Editing a nanobody against a lysozyme inhibitor domain from Rhodoplanes elegans

The surface covered by this nanobody lay mostly across the beta strands of a C-type lysozyme inhibitor domain-containing protein from Rhodoplanes elegans, where exposed hydrophobic side chains sat alongside charged and polar ones. All structures and effects described here were computed by modelling the interface, not measured.

Target sequence: MYITASAIVISLVVAAGAQEGQRLSCTGAMIEPTALAKTPQTIQVTVKSGNVSVDAGGKTTDARVVSNNTIQLKFEAGDLVGEYFHYTGQLFIIYPSGHLAQMTCSKK

Starting nanobody: QVQLQESGGGLVQAGGSLRLSCAVSGITLSGAIVYWYRQAPGKQRELVAIISLGGMTRYADSAKGRFTISRDNTKNTVYLQMDNLKPEDTAVYYCNAFSGDSNYWGQGTQVTVSS

Backbone model:
């Protein structure tokens, strides 16, 4: 059962976008909006119950899922907006300050 | 070669409207995050608006309710609709695009709002 699912994979169920409990471990950079300085950044993203939990530097932000399909997961929390692209594994988060997190993620 | 070309600036009376365009060539806009900035003489450049890859938008407090950023990926162009303009909006307006690891700037377009 589990073994056969992992063998063929994957794939038939992916039509629904990111799954409940999906964890993403992301690394990349935070880009300052004015001077464009880049600093290393790591982010953990968890999909749960119509929300996304974004954990950066020990601070957790819960964001509402805006759309969740086979192309991308979009989410927002107040002034924060985020987009994760399934095919490339790329994550972009735009913060209220204008800072941009530009990340590459692996699924856990 | 990547180019960003702003247009649509000019002289307008307070209370008027302008629509700025940022035409992009050399990269596909759908893969880019685009910022509008402005800079008045003697001041630091400031953020005005952002539009994400998927069309989600953010605005600086000075722009909320008056300005609207949008994109048309079929024309590879980003717009900034500016309504109810004030003399304080007088500045050079720049578009800036992030695509991959690269950052691209336009030359800027002058907006002058007379009282």
């Amino acid at each position: 059962m589990y073994i056969t699912a992992s063998a063929i994979v994957i794939s038939l169920v992916v039509a629904a976008g990111a799954q409940e409990g999906q964890r993403l471990s992301c690394t990349g950079a935070m880009i300052e909006p004015t001077a464009l300085a880049k600093t290393p950044q790591t982010i953990q993203v968890t999909v749960k119950s119509g929300n996304v939990s974004v954990d950066a530097g020990g601070k957790t932000t819960d964001a509402r899922v805006v759309s969740n399909n086979t192309i991308q997961l979009k989410f927002e929390a107040g002034d924060l907006v985020g987009e994760y692209f399934h095919y490339t594994g790329q994550l972009f988060i735009i913060y209220p300050s204008g800072h941009l997190a530009q990340m590459t993620c692996s699924k856990k | 070669q990547v180019q960003l070309q702003e247009s649509g600036g000019g002289l307008v009376q307070a209370g008027g409207s302008l629509r700025l365009s940022c035409a992009v060539s050399g990269i596909t806009l759908s893969g880019a995050i685009v910022y509008w900035y402005r800079q008045a003489p003697g001041k630091q450049r400031e953020l005005v608006a952002i539009i994400s890859l998927g069309g989600m938008t953010r605005y600086a407090d000075s722009a909320k309710g008056r300005f609207t950023i949008s994109r048309d990926n079929t024309k590879n162009t980003v717009y900034l609709q500016m309504d109810n303009l004030k003399p304080e909006d007088t500045a050079v307006y720049y578009c800036n695009a992030f695509s991959g690891d690269s950052n691209y700037w336009g030359q800027g377009t002058q907006v002058t709002v007379s009282s």

Numbering runs sequentially along each chain, without an antibody scheme. Initially, the binder's CDR2 loop lay against target Lys74, Val81, Glu83, Phe85, Phe92 and Ile94, while CDR1 met Phe92 and Leu100. CDR3 reached target Ile31, Lys38, Leu100 and Gln102, and the framework touched Pro33 and Leu36. Each mutant was made from, and compared with, the best design so far, called the baseline.

Y35D/G100F was predicted to destabilize the complex greatly. Binder Tyr35 had grazed target Gly98 and Leu100, and the backbone of binder Gly100 had hydrogen-bonded to target Gln102. The mutant could not be placed reliably, so its contacts were unknown. A charge near hydrophobic surface or a ring in place of glycine could have been responsible.

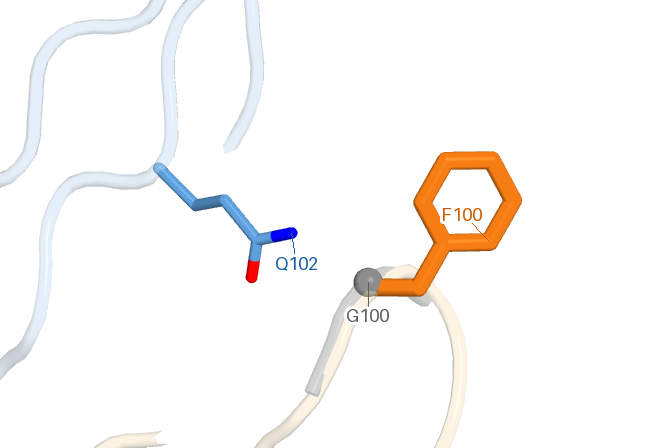
G100F overlaid on the baseline pose near target Gln102, with the old residue gray, the new orange and the target blue. Throughout, dashed lines are the polar contacts of just the one model drawn; the text counts only contacts that most of the models share.

L53H/D101L had lower predicted affinity. Binder Leu53 had rested against target Phe85 and Phe92, and the backbone of binder Asp101 had bonded to target Lys38. No dependable arrangement emerged, but the more polar histidine may have suited those aromatic rings less well.

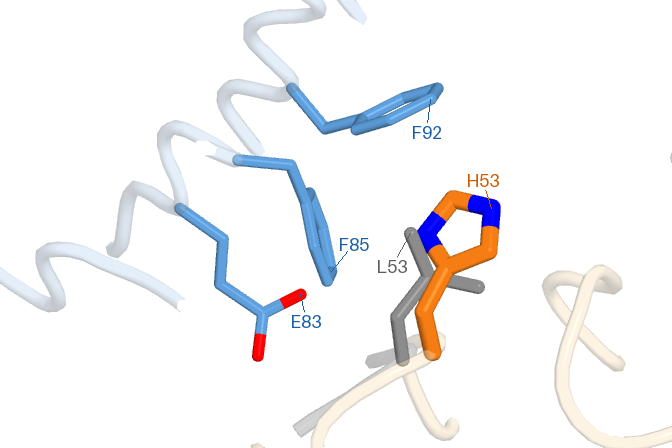
L53H beside target Glu83, Phe85 and Phe92.

G54Y/R58W was expected to be a much weaker binder. The backbone of binder Gly54 had bonded to target Lys74 and Glu83, while binder Arg58 had lain along target Val81 and Ile94 and bonded to the backbone of target Asp79. The new geometry was uncertain, though large rings could have obstructed the close approach of CDR2.

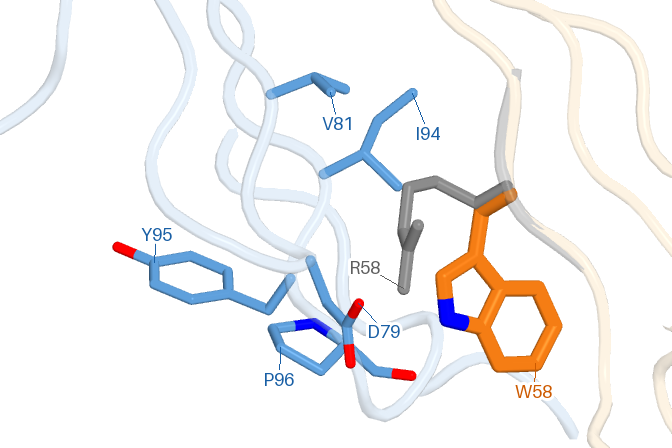
R58W overlaid on the baseline pose near target Asp79, Val81 and Ile94.

For L53F/R58S, the predicted effect was strongly negative. Binder Leu53 had covered target Phe85 and Phe92, and Arg58 had covered target Val81 and Ile94. The mutant had no reliable placement. Serine was probably too short to replace the arginine's packing, and phenylalanine may have fitted poorly despite being hydrophobic.

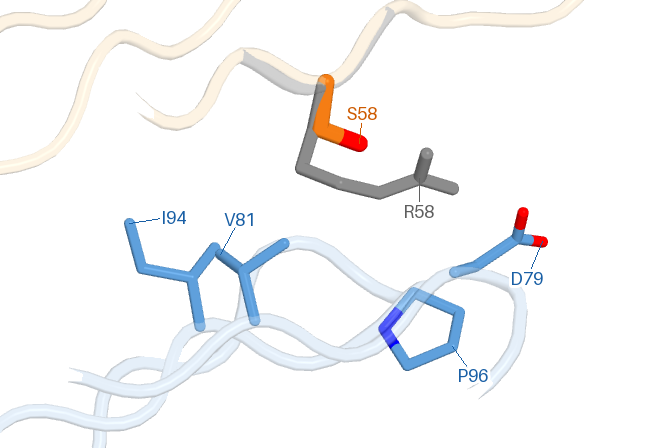
R58S overlaid on the baseline pose near target Asp79, Val81 and Ile94.

I33W/L53Y was predicted to destabilize the complex. Binder Ile33 and Leu53 had shared target Phe92, with Ile33 also reaching target Leu100. Enlarging both may have crowded this patch, although the modelled complex was too uncertain to show it.

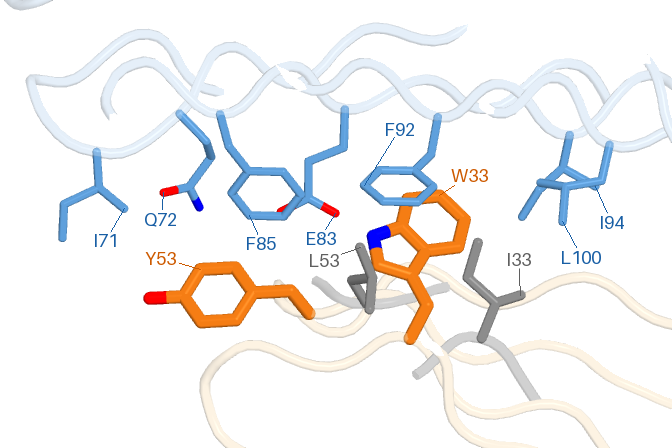
I33W/L53Y with target Phe85, Phe92, Ile94 and Leu100.

F98G/G100L lowered predicted affinity. Binder Phe98 had pressed against target Ile31 and Leu100, and binder Gly100 had bonded to target Gln102. New contacts could not be assigned, but glycine offered no substitute for the ring, and leucine nearby apparently did not compensate.

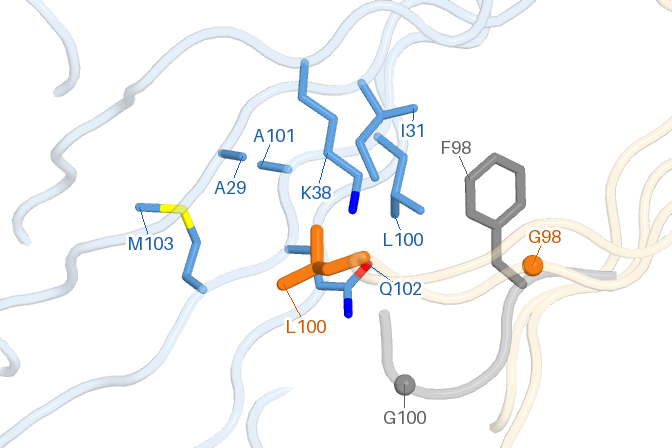
F98G/G100L overlaid on the baseline pose near target Ile31, Leu100 and Gln102.

L53S/D101S was expected to bind much more weakly. Binder Asp101 had bonded to target Lys38 through its backbone, which serine could also do, whereas Leu53 had used its side chain to cover target Phe85 and Phe92. Losing that cover seemed the likelier cause, though no trustworthy structure resulted.

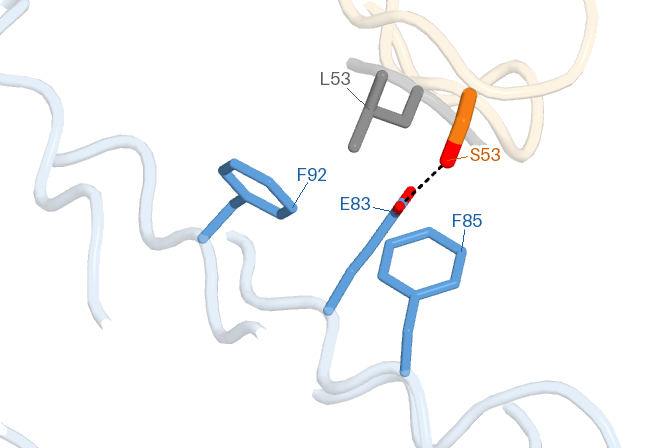
L53S beside target Glu83, Phe85 and Phe92.

I50M/S52P had a large negative predicted effect. Binder Ile50 had touched target Ile94, and binder Ser52 had hydrogen-bonded to target Glu83. Where the mutant sat was unclear. Proline has no hydroxyl to offer a carboxylate and restricts the backbone, so it may have both removed the bond and distorted the loop. The more flexible methionine could have added to the cost.

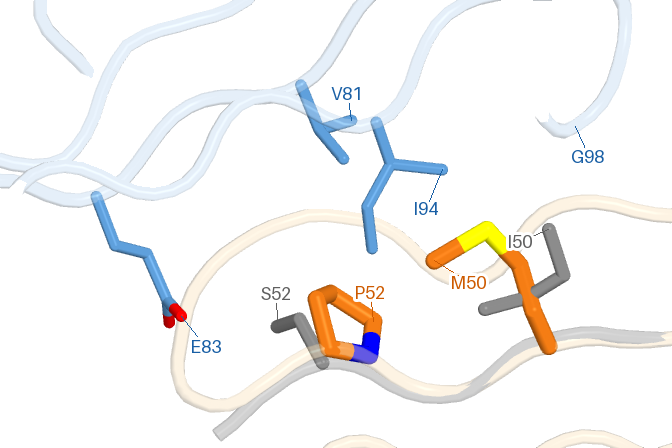
I50M/S52P overlaid on the baseline pose near target Val81, Glu83 and Ile94.

M56S/N103F was predicted to stabilize the complex greatly, and it became the baseline. Binder Met56 had lain against target Lys74, Val81 and Glu83, whereas Ser56 hydrogen-bonded to the lysine and glutamate. Binder Asn103 had only brushed target Leu36, whereas Phe103 packed against target Ile31 and Pro33. A hydroxyl among charges and a ring on hydrophobic surface both plausibly helped, but their shares could not be separated. Elsewhere, binder Ile33 and Tyr35 gained packing, while Tyr37 lost its contact with target Pro33 and Leu53 its backbone bond to target Glu83.

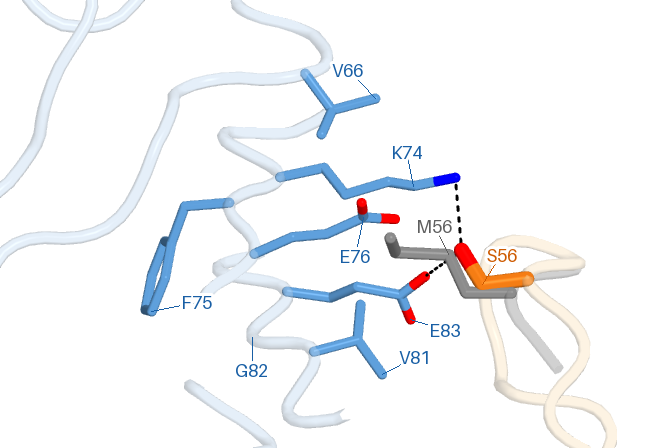
M56S beside target Lys74, Val81 and Glu83.

Y35L/L53I had higher predicted affinity, and both edits were carried forward. Binder Tyr35 had touched target Pro33 and Gly98 and bonded to the latter's backbone, but Leu35 made no lasting contact. Binder Ile53 covered target Phe85 and Phe92 as leucine had. These local contacts did not explain the gain, which may have come from a shift in how the nanobody sat. Binder Tyr37 regained its bond to the backbone of target Pro33, Arg45 bonded to that of target Thr34, and Ser56 reached target Val81. Some contacts were lost in exchange, including a salt bridge from binder Arg58 to target Glu76.

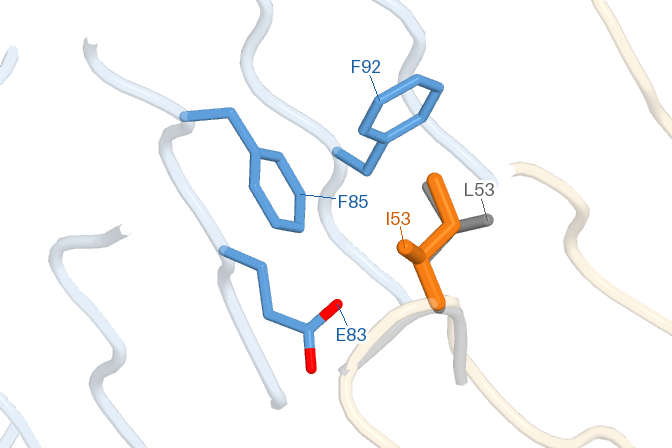
L53I beside target Glu83, Phe85 and Phe92.

S56N/G100Q was expected to be a much weaker binder than this baseline. Binder Asn56 still lay against target Lys74 and Val81 but lacked the serine's hydrogen bond to the lysine. Binder Gln100 lost the backbone bond that glycine had made to target Gln102 and found no stable replacement. Both new side chains could form hydrogen bonds in principle, which suggested that size and geometry mattered here as well as polarity.

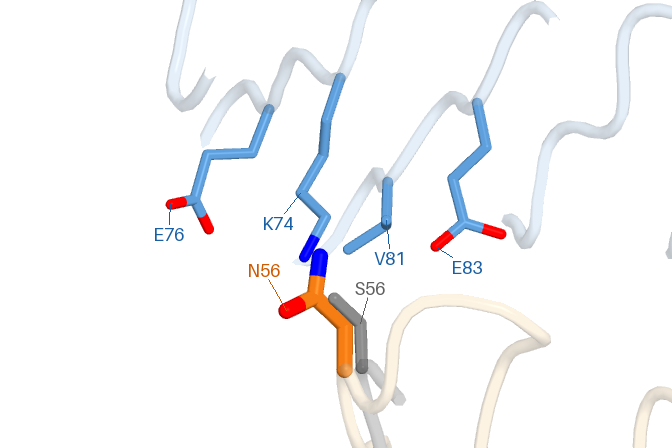
S56N beside target Lys74, Glu76, Val81 and Glu83.

With G54N/S56K, predicted affinity fell sharply. The backbone of binder Gly54 had bonded to target Glu83, and binder Ser56 had bonded to target Lys74. The mutant's contacts remained unresolved. Lysine would have brought a positive charge next to the target's own lysine, and there may have been little room for a side chain at position 54.

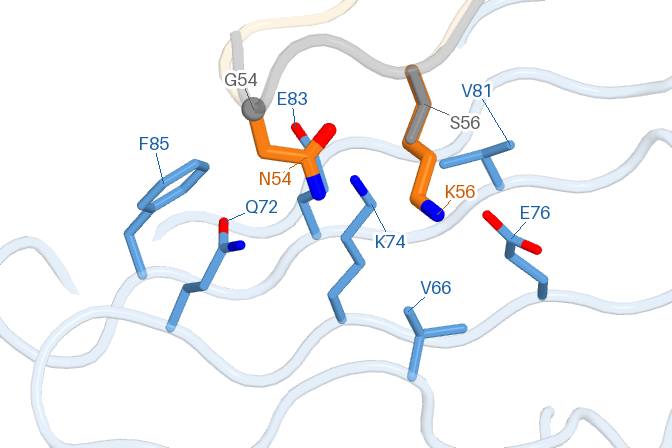
G54N/S56K overlaid on the baseline pose near target Lys74, Val81 and Glu83.

For R58I/D101S, the predicted effect was positive, and this mutant became the baseline. Binder Arg58 had by then lain against target Ile94 and Pro96 and bonded to the proline's backbone. Ile58 instead covered target Val81 and Ile94, a natural match for a branched hydrophobic side chain. Binder Ser101 kept the backbone bond to target Lys38 and added a hydrogen bond to target Gln102. Binder Ile33 also regained target Ile94, and the Ile53 backbone bonded to target Glu83. Either edit could have supplied the benefit, but the tolerance of Ser101 here pointed toward L53S as the cause of the earlier L53S/D101S loss.

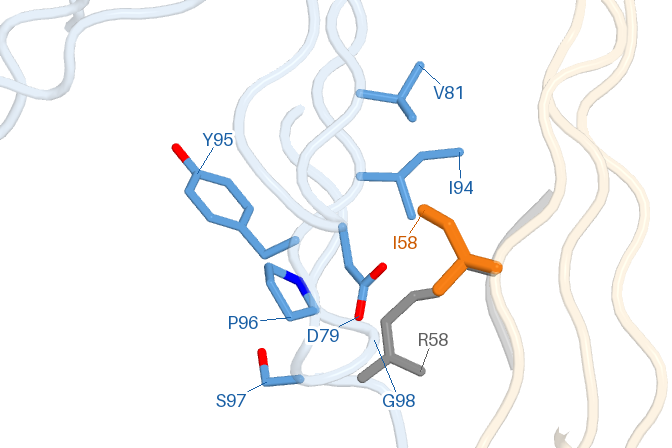
R58I beside target Asp79, Val81, Ile94 and Pro96.

S101G/F103L was predicted to destabilize the complex greatly. Binder Gly101 retained the backbone bond to target Lys38 but lost the serine's bond to target Gln102. Binder Phe103 had spanned target Ile31 and Leu36, whereas Leu103 touched target Pro33 and Leu36 and no longer reached Ile31. The framework was affected too: binder Tyr37 touched target Thr34 but lost its bond to Pro33, and binder Trp105 parted from target Leu36. Shrinking the two side chains seemed to have loosened this whole side of the interface.

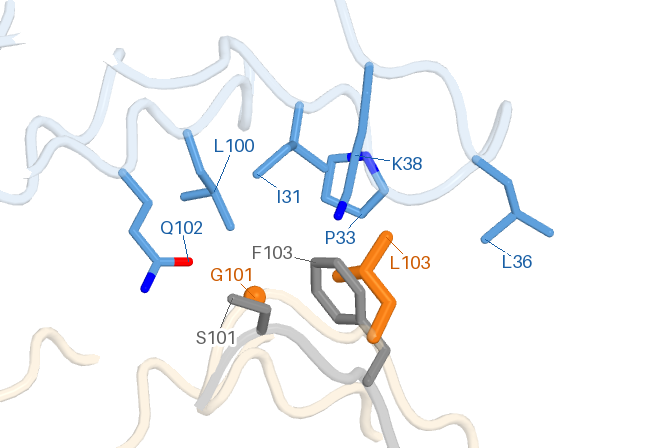
S101G/F103L with target Ile31, Pro33, Leu36, Lys38 and Gln102.

I50L/G54I had much lower predicted affinity. Binder Ile50 had rested on target Ile94, and the Gly54 backbone had bonded to target Glu83. No convincing complex was obtained. Leucine was the milder change, so a branched side chain in place of glycine was the more obvious suspect, although altered packing at position 50 could not be excluded.

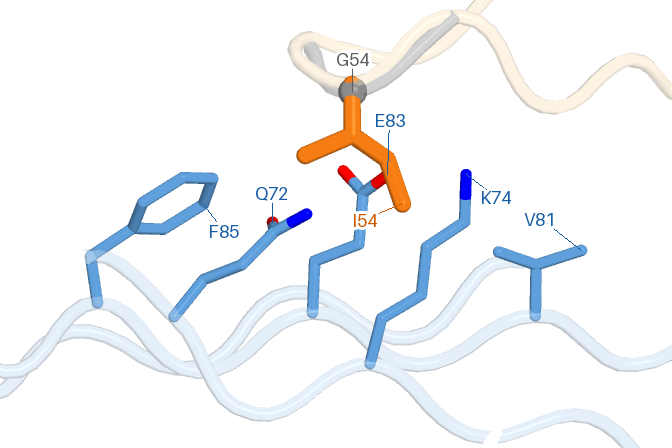
G54I overlaid on the baseline pose near target Lys74, Glu83 and Phe85.

S52D/F98N was expected to bind far more weakly. Binder Ser52 had bonded to target Glu83, and binder Phe98 had covered target Ile31, Leu100 and Gln102. The new arrangement was unreliable, but chemistry suggested a cost for each edit. Aspartate would have faced another negative charge, and asparagine would have put a small polar group where a ring had shielded hydrophobic surface.

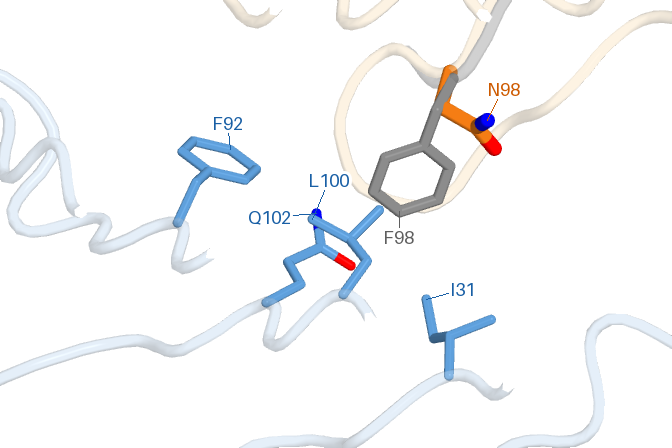
F98N overlaid on the baseline pose near target Ile31, Leu100 and Gln102.

The predicted effect of I53F/N96I was strongly negative. Binder Ile53 had fitted against target Phe85 and Phe92 while its backbone bonded to target Glu83, and binder Asn96 had scarcely reached target Leu36. The mutant's position could not be established. Every mutant with a ring at position 53 had fared poorly, hinting that the site favored an aliphatic shape, though each had carried a second edit. N96I might also have disturbed the base of CDR3.

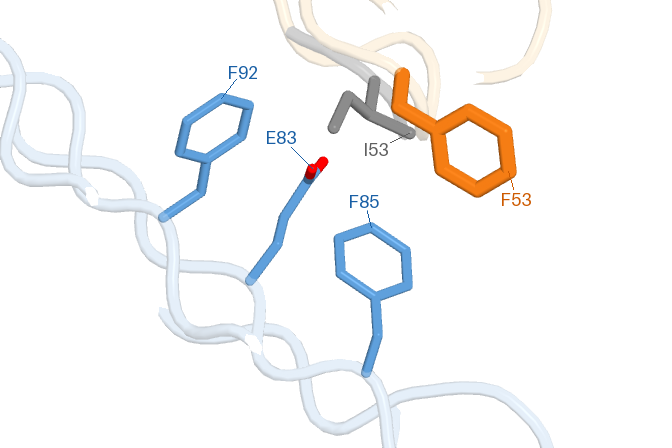
I53F beside target Glu83, Phe85 and Phe92.

S56T/I58G lowered predicted affinity greatly. Binder Ser56 had bonded to target Lys74 and touched Val81, while binder Ile58 had covered target Val81 and Ile94. The replacement contacts were uncertain. Threonine kept a hydroxyl, though its extra methyl may have been awkward, whereas glycine removed the hydrophobic side chain altogether and probably left that patch uncovered.

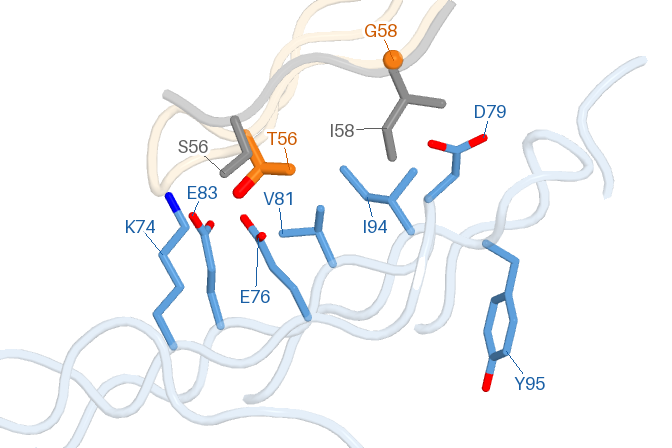
S56T/I58G overlaid on the baseline pose near target Lys74, Val81 and Ile94.

G54W/N96Q was predicted to destabilize the complex severely. Binder Gly54 had held target Glu83 through its backbone, and binder Asn96 had made only glancing contact with target Leu36. No clear binding geometry emerged. Tryptophan, like tyrosine, asparagine and isoleucine before it, may have been too large for position 54 or unsuited to the backbone shape there.

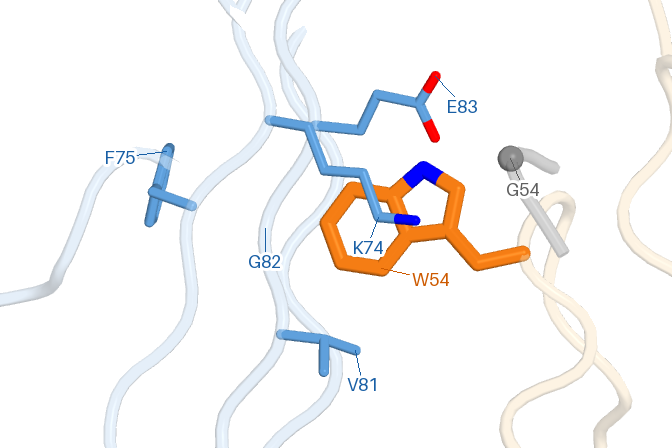
G54W beside target Lys74, Val81 and Glu83.

The best design overall was the baseline established by R58I/D101S, which carried Y35L/L53I/M56S/R58I/D101S/N103F. It was expected to be a much stronger binder than the starting nanobody. Its interface was modelled with confidence and also included a salt bridge from binder Lys64 to target Asp79.

Final nanobody: QVQLQESGGGLVQAGGSLRLSCAVSGITLSGAIVLWYRQAPGKQRELVAIISIGGSTIYADSAKGRFTISRDNTKNTVYLQMDNLKPEDTAVYYCNAFSGSSFYWGQGTQVTVSS

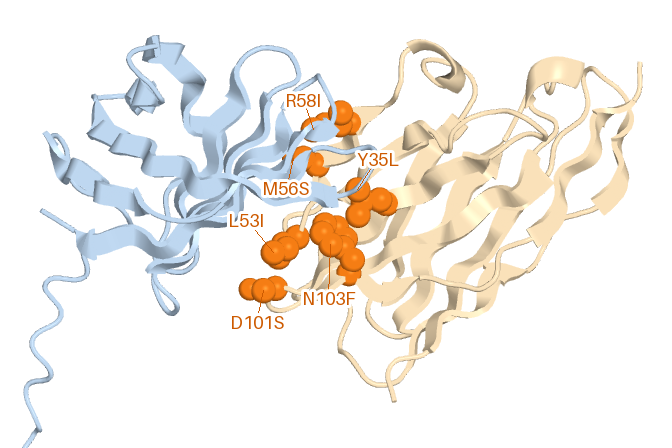
The final complex, with the target pale blue, the binder pale orange and the side chains that differ from the start as orange spheres.

The predictions favored a binder that covered this target's hydrophobic strands with closely fitting side chains and met its polar residues with small ones. In the binder, that meant isoleucines at positions 33, 50, 53 and 58 over target Val81, Phe85, Phe92 and Ile94, and aromatic rings at 98, 103 and 105 over target Ile31, Leu36 and Leu100. Serines at binder positions 52, 56 and 101 supplied hydrogen bonds to target Glu83, Lys74 and Gln102 respectively. Binder Gly54 presented its backbone to target Glu83, and binder Tyr37 held the backbone of target Pro33.

The predictions disfavored mutants that replaced binder Gly54 or Gly100, put a ring or a polar group at 53, cut position 58 down to serine or glycine, or removed the ring at 98 or 103. They also disfavored those that set a like charge beside target Lys74 or Glu83. Because the edits always came in pairs, these preferences for single positions remained inferences.